Interviewer: The target is RPABC1, a subunit shared by RNA polymerases I, II and III, here from a fungus: MDPNNNEATRLWRVYRTAHQMVHDRGYAVTQAELDMDLDSFKRTFAPSGDVDRDQLTFVVQKKDDPTDQLLVFFPKDPSVGVKPLRVYVERMAQQQIPKGICIYQKNMTSSANKVIQSLPSKHTLESFQENELLVNITHHVLVPKHEVLTPDEKATLLQRYRLKETQLPRIQHSDPVARYYGLKRGQVVKILRESETAGRYVSYRLCI

The starting minibinder has 69 residues: MKKEEEIEKALKIVKEKLGLSDEEIKELREKMKKFKDPDEVLNYLAKKYGEEAVEALFALIIILFYSAQ

The predicted pose of the binder on its target:
């Protein structure tokens, strides 16, 4: 049967996209992690044929700030409720890791979403359905390169052009590209485009 | 953010969401230092303020507990 249709192959694609995603957010990811092929993935995580999703959990740290760490979880439960979510939050709290990503199979319950909304401002737990990560959307030819500005870069941009942030075009925080980069309200993303007539050009968008 | 600032921010949110007085927050802060695990804090608050209110805030309470250690 076609191995691309089994669970191990699906999880390999999700796992690779997740590593690419955090790498694109500025976290340290090795080339070996980025380039892990299907055979290596199966030997490591599916030696008996089944993948234990708990073993897919990984942690990364920012290249320029090792205290800025991120945990990525792959819940076993198809529907993620309060009980598995507590396990993840407790692990984050114990390890003093303020950021998490939960890659769920089918859905997060309304109770789980309420818990995520109650996190203190320093802590975030993002969620993605695994189907969203079967392919890397930023590799699509129609998706231009995006670069998230630091707070200093945002301030410099606004000062240099004497702009208020309300004068910038907007990107919704729910936009798939905004979610890929983990944009928060108030952040600005630089978009690098090529035009057949104008050549390369840059635009900026404020996440709302 | 320093641990003390993080703890104070979290306590302020718990106070607002559960409707605690200044005296009740002071008591909670002292009891958290004596509790051994987050279930003790969750049970303590659930008995006083109701299980539904605490369930919605359990992540904040767990983070508060570990920050106060």
């Amino acid at each position: 049967m076609d191995p691309n249709n089994n669970e191990a192959t699906r999880l390999w694609r999700v796992y690779r996209t997740a590593h690419q995603m955090v790498h694109d957010r500025g976290y340290a990811v090795t080339q070996a992690e980025l380039d892990m092929d299907l055979d290596s993935f199966k030997r490591t995580f599916a030696p008996s044929g089944d993948v234990d999703r708990d073993q897919l959990t990984f942690v990364v740290q920012k290249k320029d700030d090792p205290t800025d760490q991120l945990l990525v979880f792959f819940p076993k439960d198809p529907s993620v409720g309060v009980k598995p979510l507590r396990v993840y939050v407790e692990r984050m709290a114990q390890q003093q890791i303020p950021k998490g990503i939960c890659i769920y199979q089918k859905n997060m319950t309304s109770s789980a979403n309420k818990v995520i909304q109650s996190l203190p401002s320093k802590h975030t737990l993002e969620s993605f359905q695994e189907n969203e990560l079967l392919v890397n959307i930023t590799h699509h030819v129609l998706v231009p390169k995006h670069e998230v500005l630091t707070p200093d870069e945002k301030a410099t941009l606004l000062q240099r052009y004497r702009l208020k942030e309300t004068q910038l075009p907007r990107i919704q925080h729910s936009d798939p590209v905004a979610r890929y980069y983990g944009l928060k309200r108030g952040q600005v993303v630089k978009i690098l485009r090529e035009s057949e007539t104008a050549g390369r050009y840059v635009s900026y968008r404020l996440c709302i | 953010m320093k641990k003390e600032e993080e703890i104070e921010k979290a306590l302020k949110i718990v106070k607002e969401k559960l409707g605690l007085s200044d005296e009740e927050i002071k008591e909670l802060r002292e009891k958290m230092k004596k509790f051994k695990d987050p279930d003790e804090v969750l049970n303590y608050l659930a008995k006083k303020y109701g299980e539904e209110a605490v369930e919605a805030l359990f992540a904040l309470i767990i983070i508060l507990f570990y920050s106060a250690q």

Which site are we looking at?

Designer: Target residues V82 to Q94 and S111 to S118, in helices, and the loop from L119 to H123, a mix of hydrophobic and polar groups. All structures and effects on binding here are computational predictions, not experimental measurements. The starting binder has no reliable placement on the target.

Interviewer: What does the first binder mutation, Y66W in helix 4, do?

Designer: It scores below the start. Neither version docks convincingly, so contacts cannot explain why the larger ring loses. The start remains the parent, meaning the best design so far.

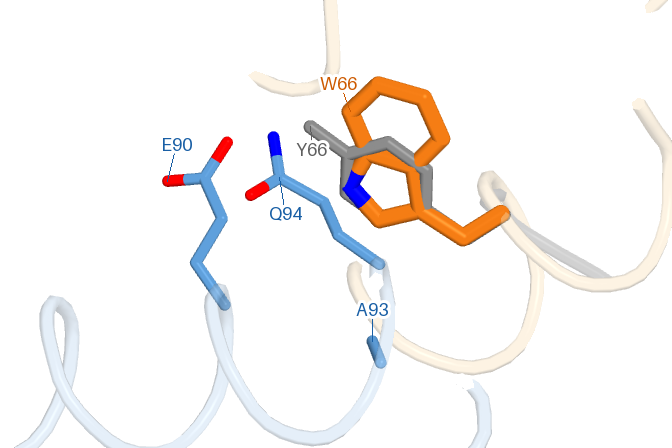
Y66W near target E90, A93 and Q94, with the old side chain gray, the new one orange and target residues blue. These views use one predicted model apiece and draw its polar contacts as dashes; the text goes by what most predictions agree on, which may be fewer bonds.

Interviewer: And K9E, in helix 1?

Designer: Computed binding goes up, and the mutation is kept. The binder now has a defined pose, with E9 resting against target P120 and S121 and hydrogen bonding to the serine's backbone and side chain. Glutamate can accept hydrogen bonds where lysine's charged amine cannot, which probably suits this loop.

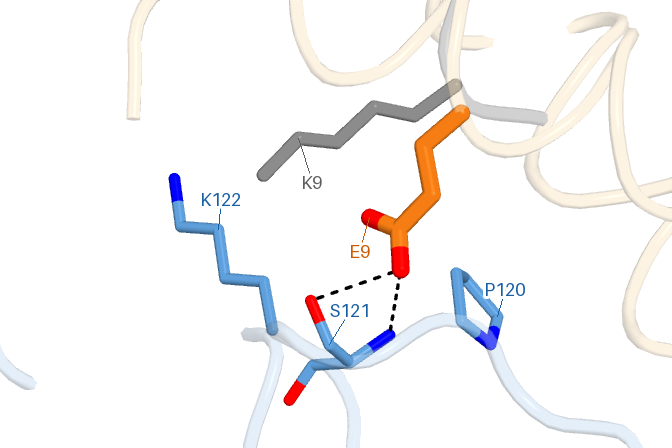
K9E beside target P120, S121 and K122.

Interviewer: What about I13Y, A56M and F58Q together?

Designer: Predicted affinity is lower, and the placement becomes uncertain. In the parent, I13 in helix 1 touches target P120. In helix 4, A56's backbone hydrogen bonds to target S118, while F58 lies against target V82, L85, R86 and V115. Crowding or lost hydrophobic contact could be responsible, but no mutation is isolated.

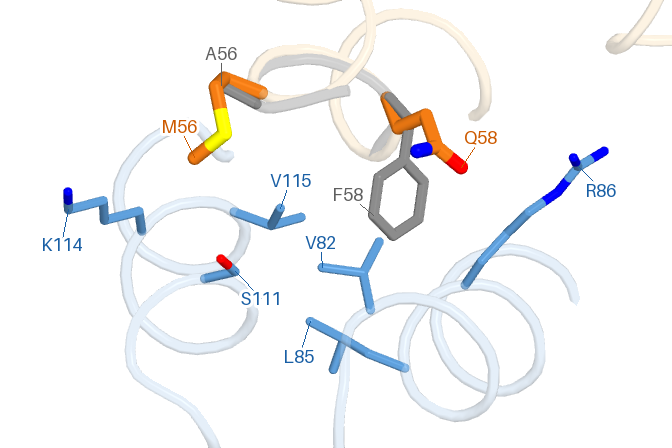
A56M and F58Q with target V82, L85, R86 and V115.

Interviewer: How does F58M fare?

Designer: It scores far above the parent and replaces it. Methionine keeps target R86 and V115 but gives up V82 and L85. Binder E55 now reaches target V82 and binder I62 meets target V89, while binder I13 leaves target P120. A flexible hydrophobic chain may let helix 4 settle better than a rigid ring does.

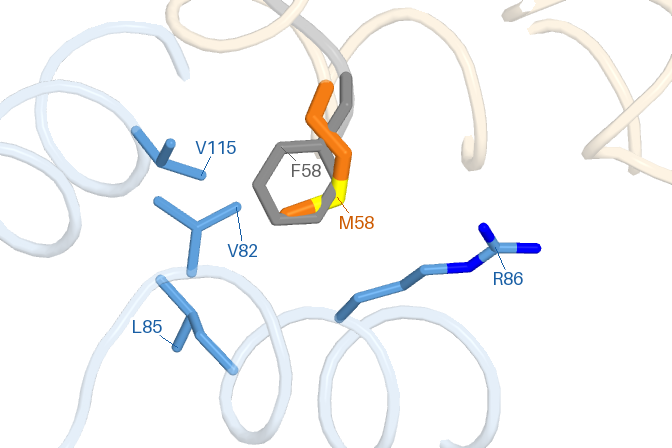
F58M among target V82, L85, R86 and V115.

Interviewer: What happens with L60Y, also in helix 4?

Designer: Computed binding drops sharply. Leucine sits against target P120, and with tyrosine no dependable pose emerges. The ring may be too bulky.

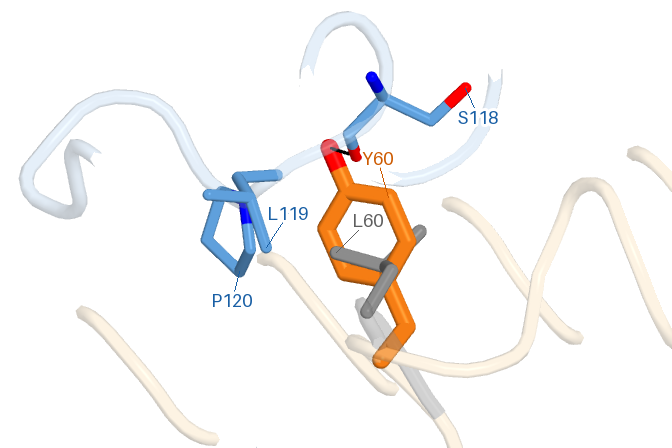
L60Y near target S118, L119 and P120.

Interviewer: And L60K?

Designer: It too is far inferior by the score, with no clear placement. Since both an aromatic ring and a charged chain lose, target P120 seems to favor a moderately sized aliphatic partner. L60 stays.

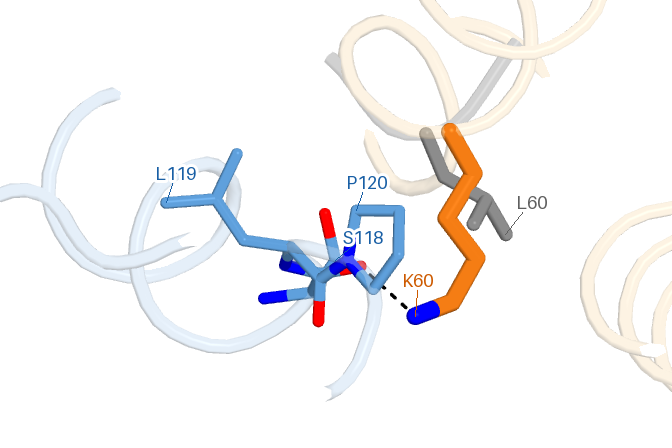
L60K near target S118, L119 and P120.

Interviewer: What does L20A do?

Designer: Predicted affinity is essentially unchanged. This binder loop position makes no consistent target contact with either side chain, and the parent stands.

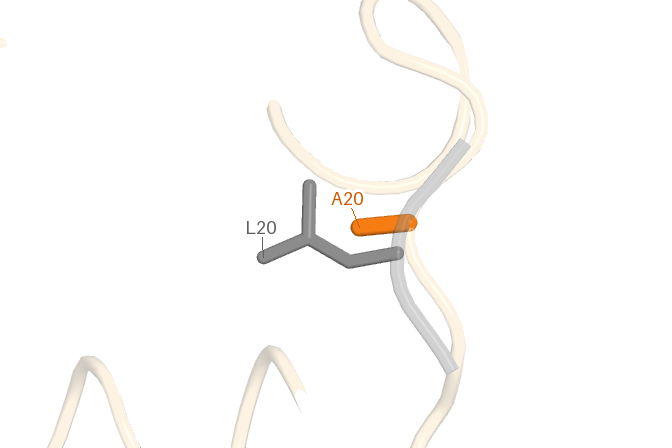
L20A, with no target residue close enough to draw.

Interviewer: How about K3L, A56L and Y66H?

Designer: This step is expected to reduce affinity greatly, and the placement becomes unreliable. In the parent, K3 in helix 1 only grazes target Q96, and A56 has its backbone bond to target S118. Y66 lies against target E90, A93 and Q94, hydrogen bonding to E90 and Q94. Histidine may fall short of those partners, or leucine may crowd position 56.

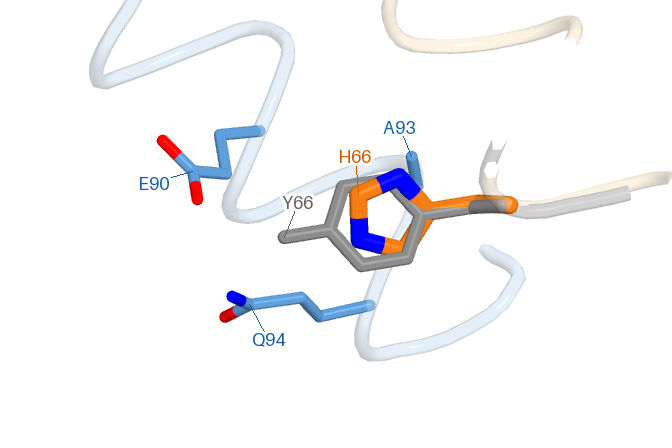
Y66H facing target E90, A93 and Q94.

Interviewer: And L57S, in helix 4?

Designer: It scores below the parent. A faint contact with target S118 disappears, and binder I13 returns to target P120. Those changes explain little; serine's weaker tendency to form helices might contribute.

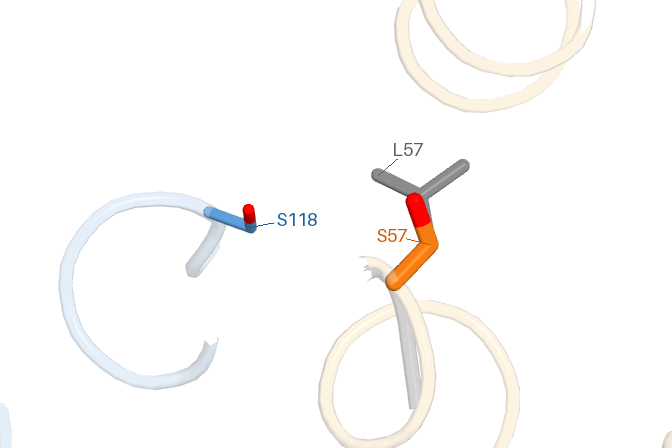
L57S beside target S118.

Interviewer: What comes of K2S, I61V and S67L?

Designer: Predicted affinity is higher, so all three carry forward. Position 2 is in the opening loop and the others are in helix 4. None holds a steady target contact before or after, so contacts do not explain the gain, and no single mutation earns the credit.

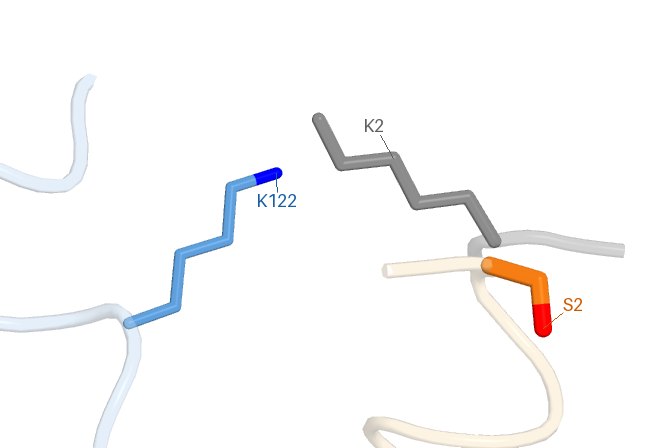
K2S with target K122.

Interviewer: What about L42Q, M58Y and I63S?

Designer: Computed binding goes down steeply, leaving no trustworthy pose. In the parent, L42 in helix 3 only brushes target R86, but M58 contacts target R86 and V115, and I63 in helix 4 nestles among target V89, P120 and H123. Serine probably sacrifices that packing, and tyrosine may crowd position 58, though the effects cannot be separated.

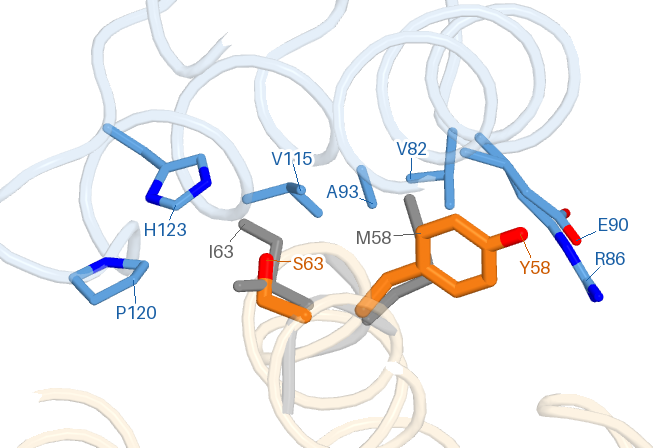
M58Y and I63S laid onto the parent's pose, with target R86, E90, V115, P120 and H123.

Interviewer: And E9K, E55Y and A56S?

Designer: The variant scores far below the parent and has no settled placement. It removes the glutamate bonded to target S121, puts a ring where E55 meets target V82, and alters the residue whose backbone bonds to target S118. Any of these could matter.

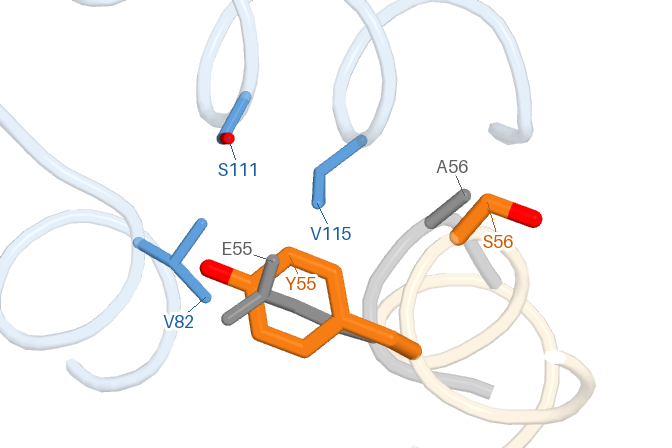
E55Y and A56S near target V82, S111 and V115.

Interviewer: How do L42Y, E55W and L57Y fare?

Designer: Predicted affinity is much lower, and the pose is unresolved. In the parent, E55 touches target V82, while L42 and L57 skim target R86 and S118 respectively. Three large rings may be more than these margins can accommodate.

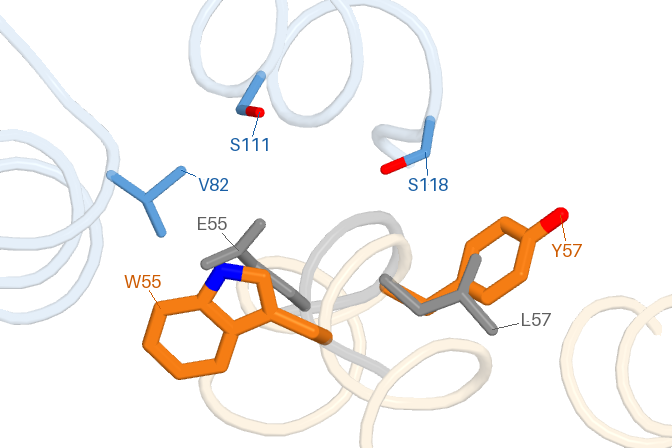
E55W and L57Y near target V82, S111 and S118.

Interviewer: What happens with E55R, I63V and Y66F?

Designer: They are far inferior by the score, and the binder is modeled in a different pose. R55 trades target V82 for a salt bridge with target D175, close to the like charge of target R205. V63 leaves the target's V89 patch for N131 and E132, and F66 meets target N131, L134 and V135. Losing the tyrosine hydroxyl, and the bonds to target E90 and Q94, may encourage the move, but so might the other mutations.

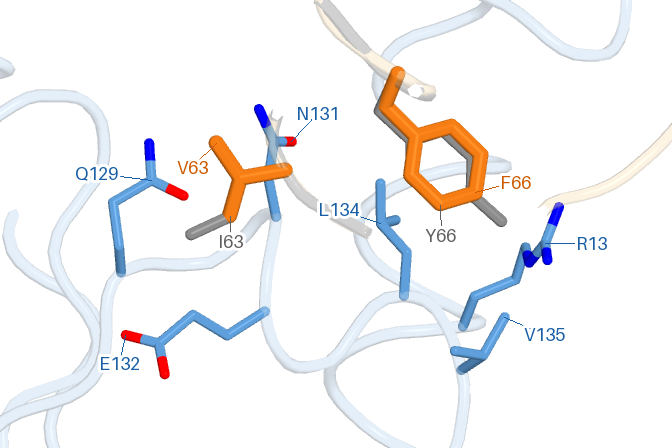
Y66F and I63V, with the old binder laid onto the new pose, near target N131, E132, L134 and V135.

Interviewer: And E9K alone?

Designer: Computed binding falls a long way. Lysine keeps none of glutamate's contacts with target P120 and S121, and a new contact between binder A59 and target L119 does not compensate. This isolates position 9 and suggests that its hydrogen bonds are important.

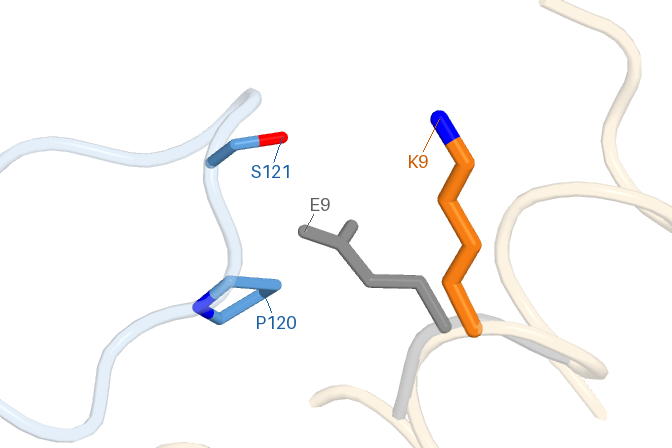
E9K beside target P120 and S121.

Interviewer: What about L42E, E55N and Y66I?

Designer: This step is expected to reduce affinity substantially, and no credible pose remains. Isoleucine cannot reproduce Y66's hydrogen bonds to target E90 and Q94. That is a plausible cause, although E55's contact with target V82 and L42's light touch on target R86 are also at stake.

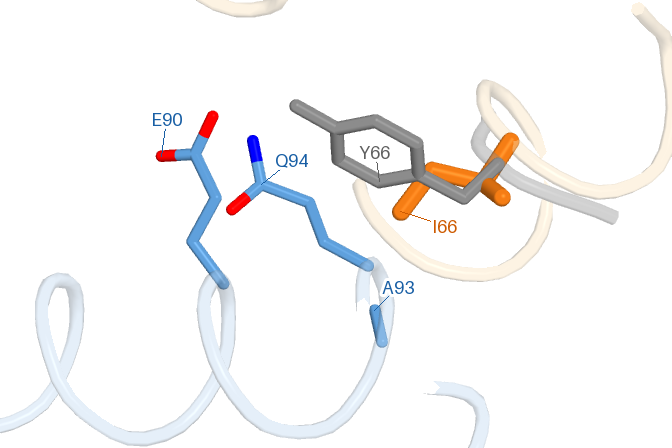
Y66I laid onto the parent's pose, with target E90, A93 and Q94.

Interviewer: Which design is best overall?

Designer: The one carrying K2S, K9E, F58M, I61V and S67L. It scores far above the start, and its interface is predicted with confidence.

Its sequence is: MSKEEEIEEALKIVKEKLGLSDEEIKELREKMKKFKDPDEVLNYLAKKYGEEAVEALMALVIILFYLAQ

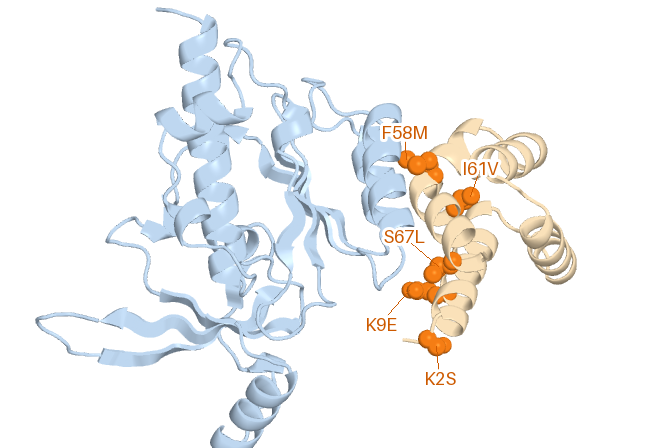
The final complex, with the target pale blue, the binder pale orange and side chains that differ from the start as orange spheres.

Interviewer: So what does this target want from a binder?

Designer: The predictions favor a helix laid across the target's hydrophobic patch, with polar anchors around it. On binder helix 4, that means flexible methionine at 58 against target R86 and V115, leucine at 60 against target P120, and aliphatic A59, I62 and I63 around target V89. Binder E55 touches target V82, and small A56 offers its backbone to target S118.

The best-supported anchor is glutamate at binder position 9, bonded to target S121. Tyrosine at 66 appears to supply both packing and hydrogen bonds at target E90 and Q94. Binder E6 and D39 form modeled salt bridges with target K122 and R86 respectively, though no step probes them.

The predictions disfavor lysine at 9, phenylalanine at 58, tyrosine or lysine at 60, and serine at 57. Added bulk at 55 and 56, or a smaller residue at 63, also looks risky, but that evidence comes only from combined mutations.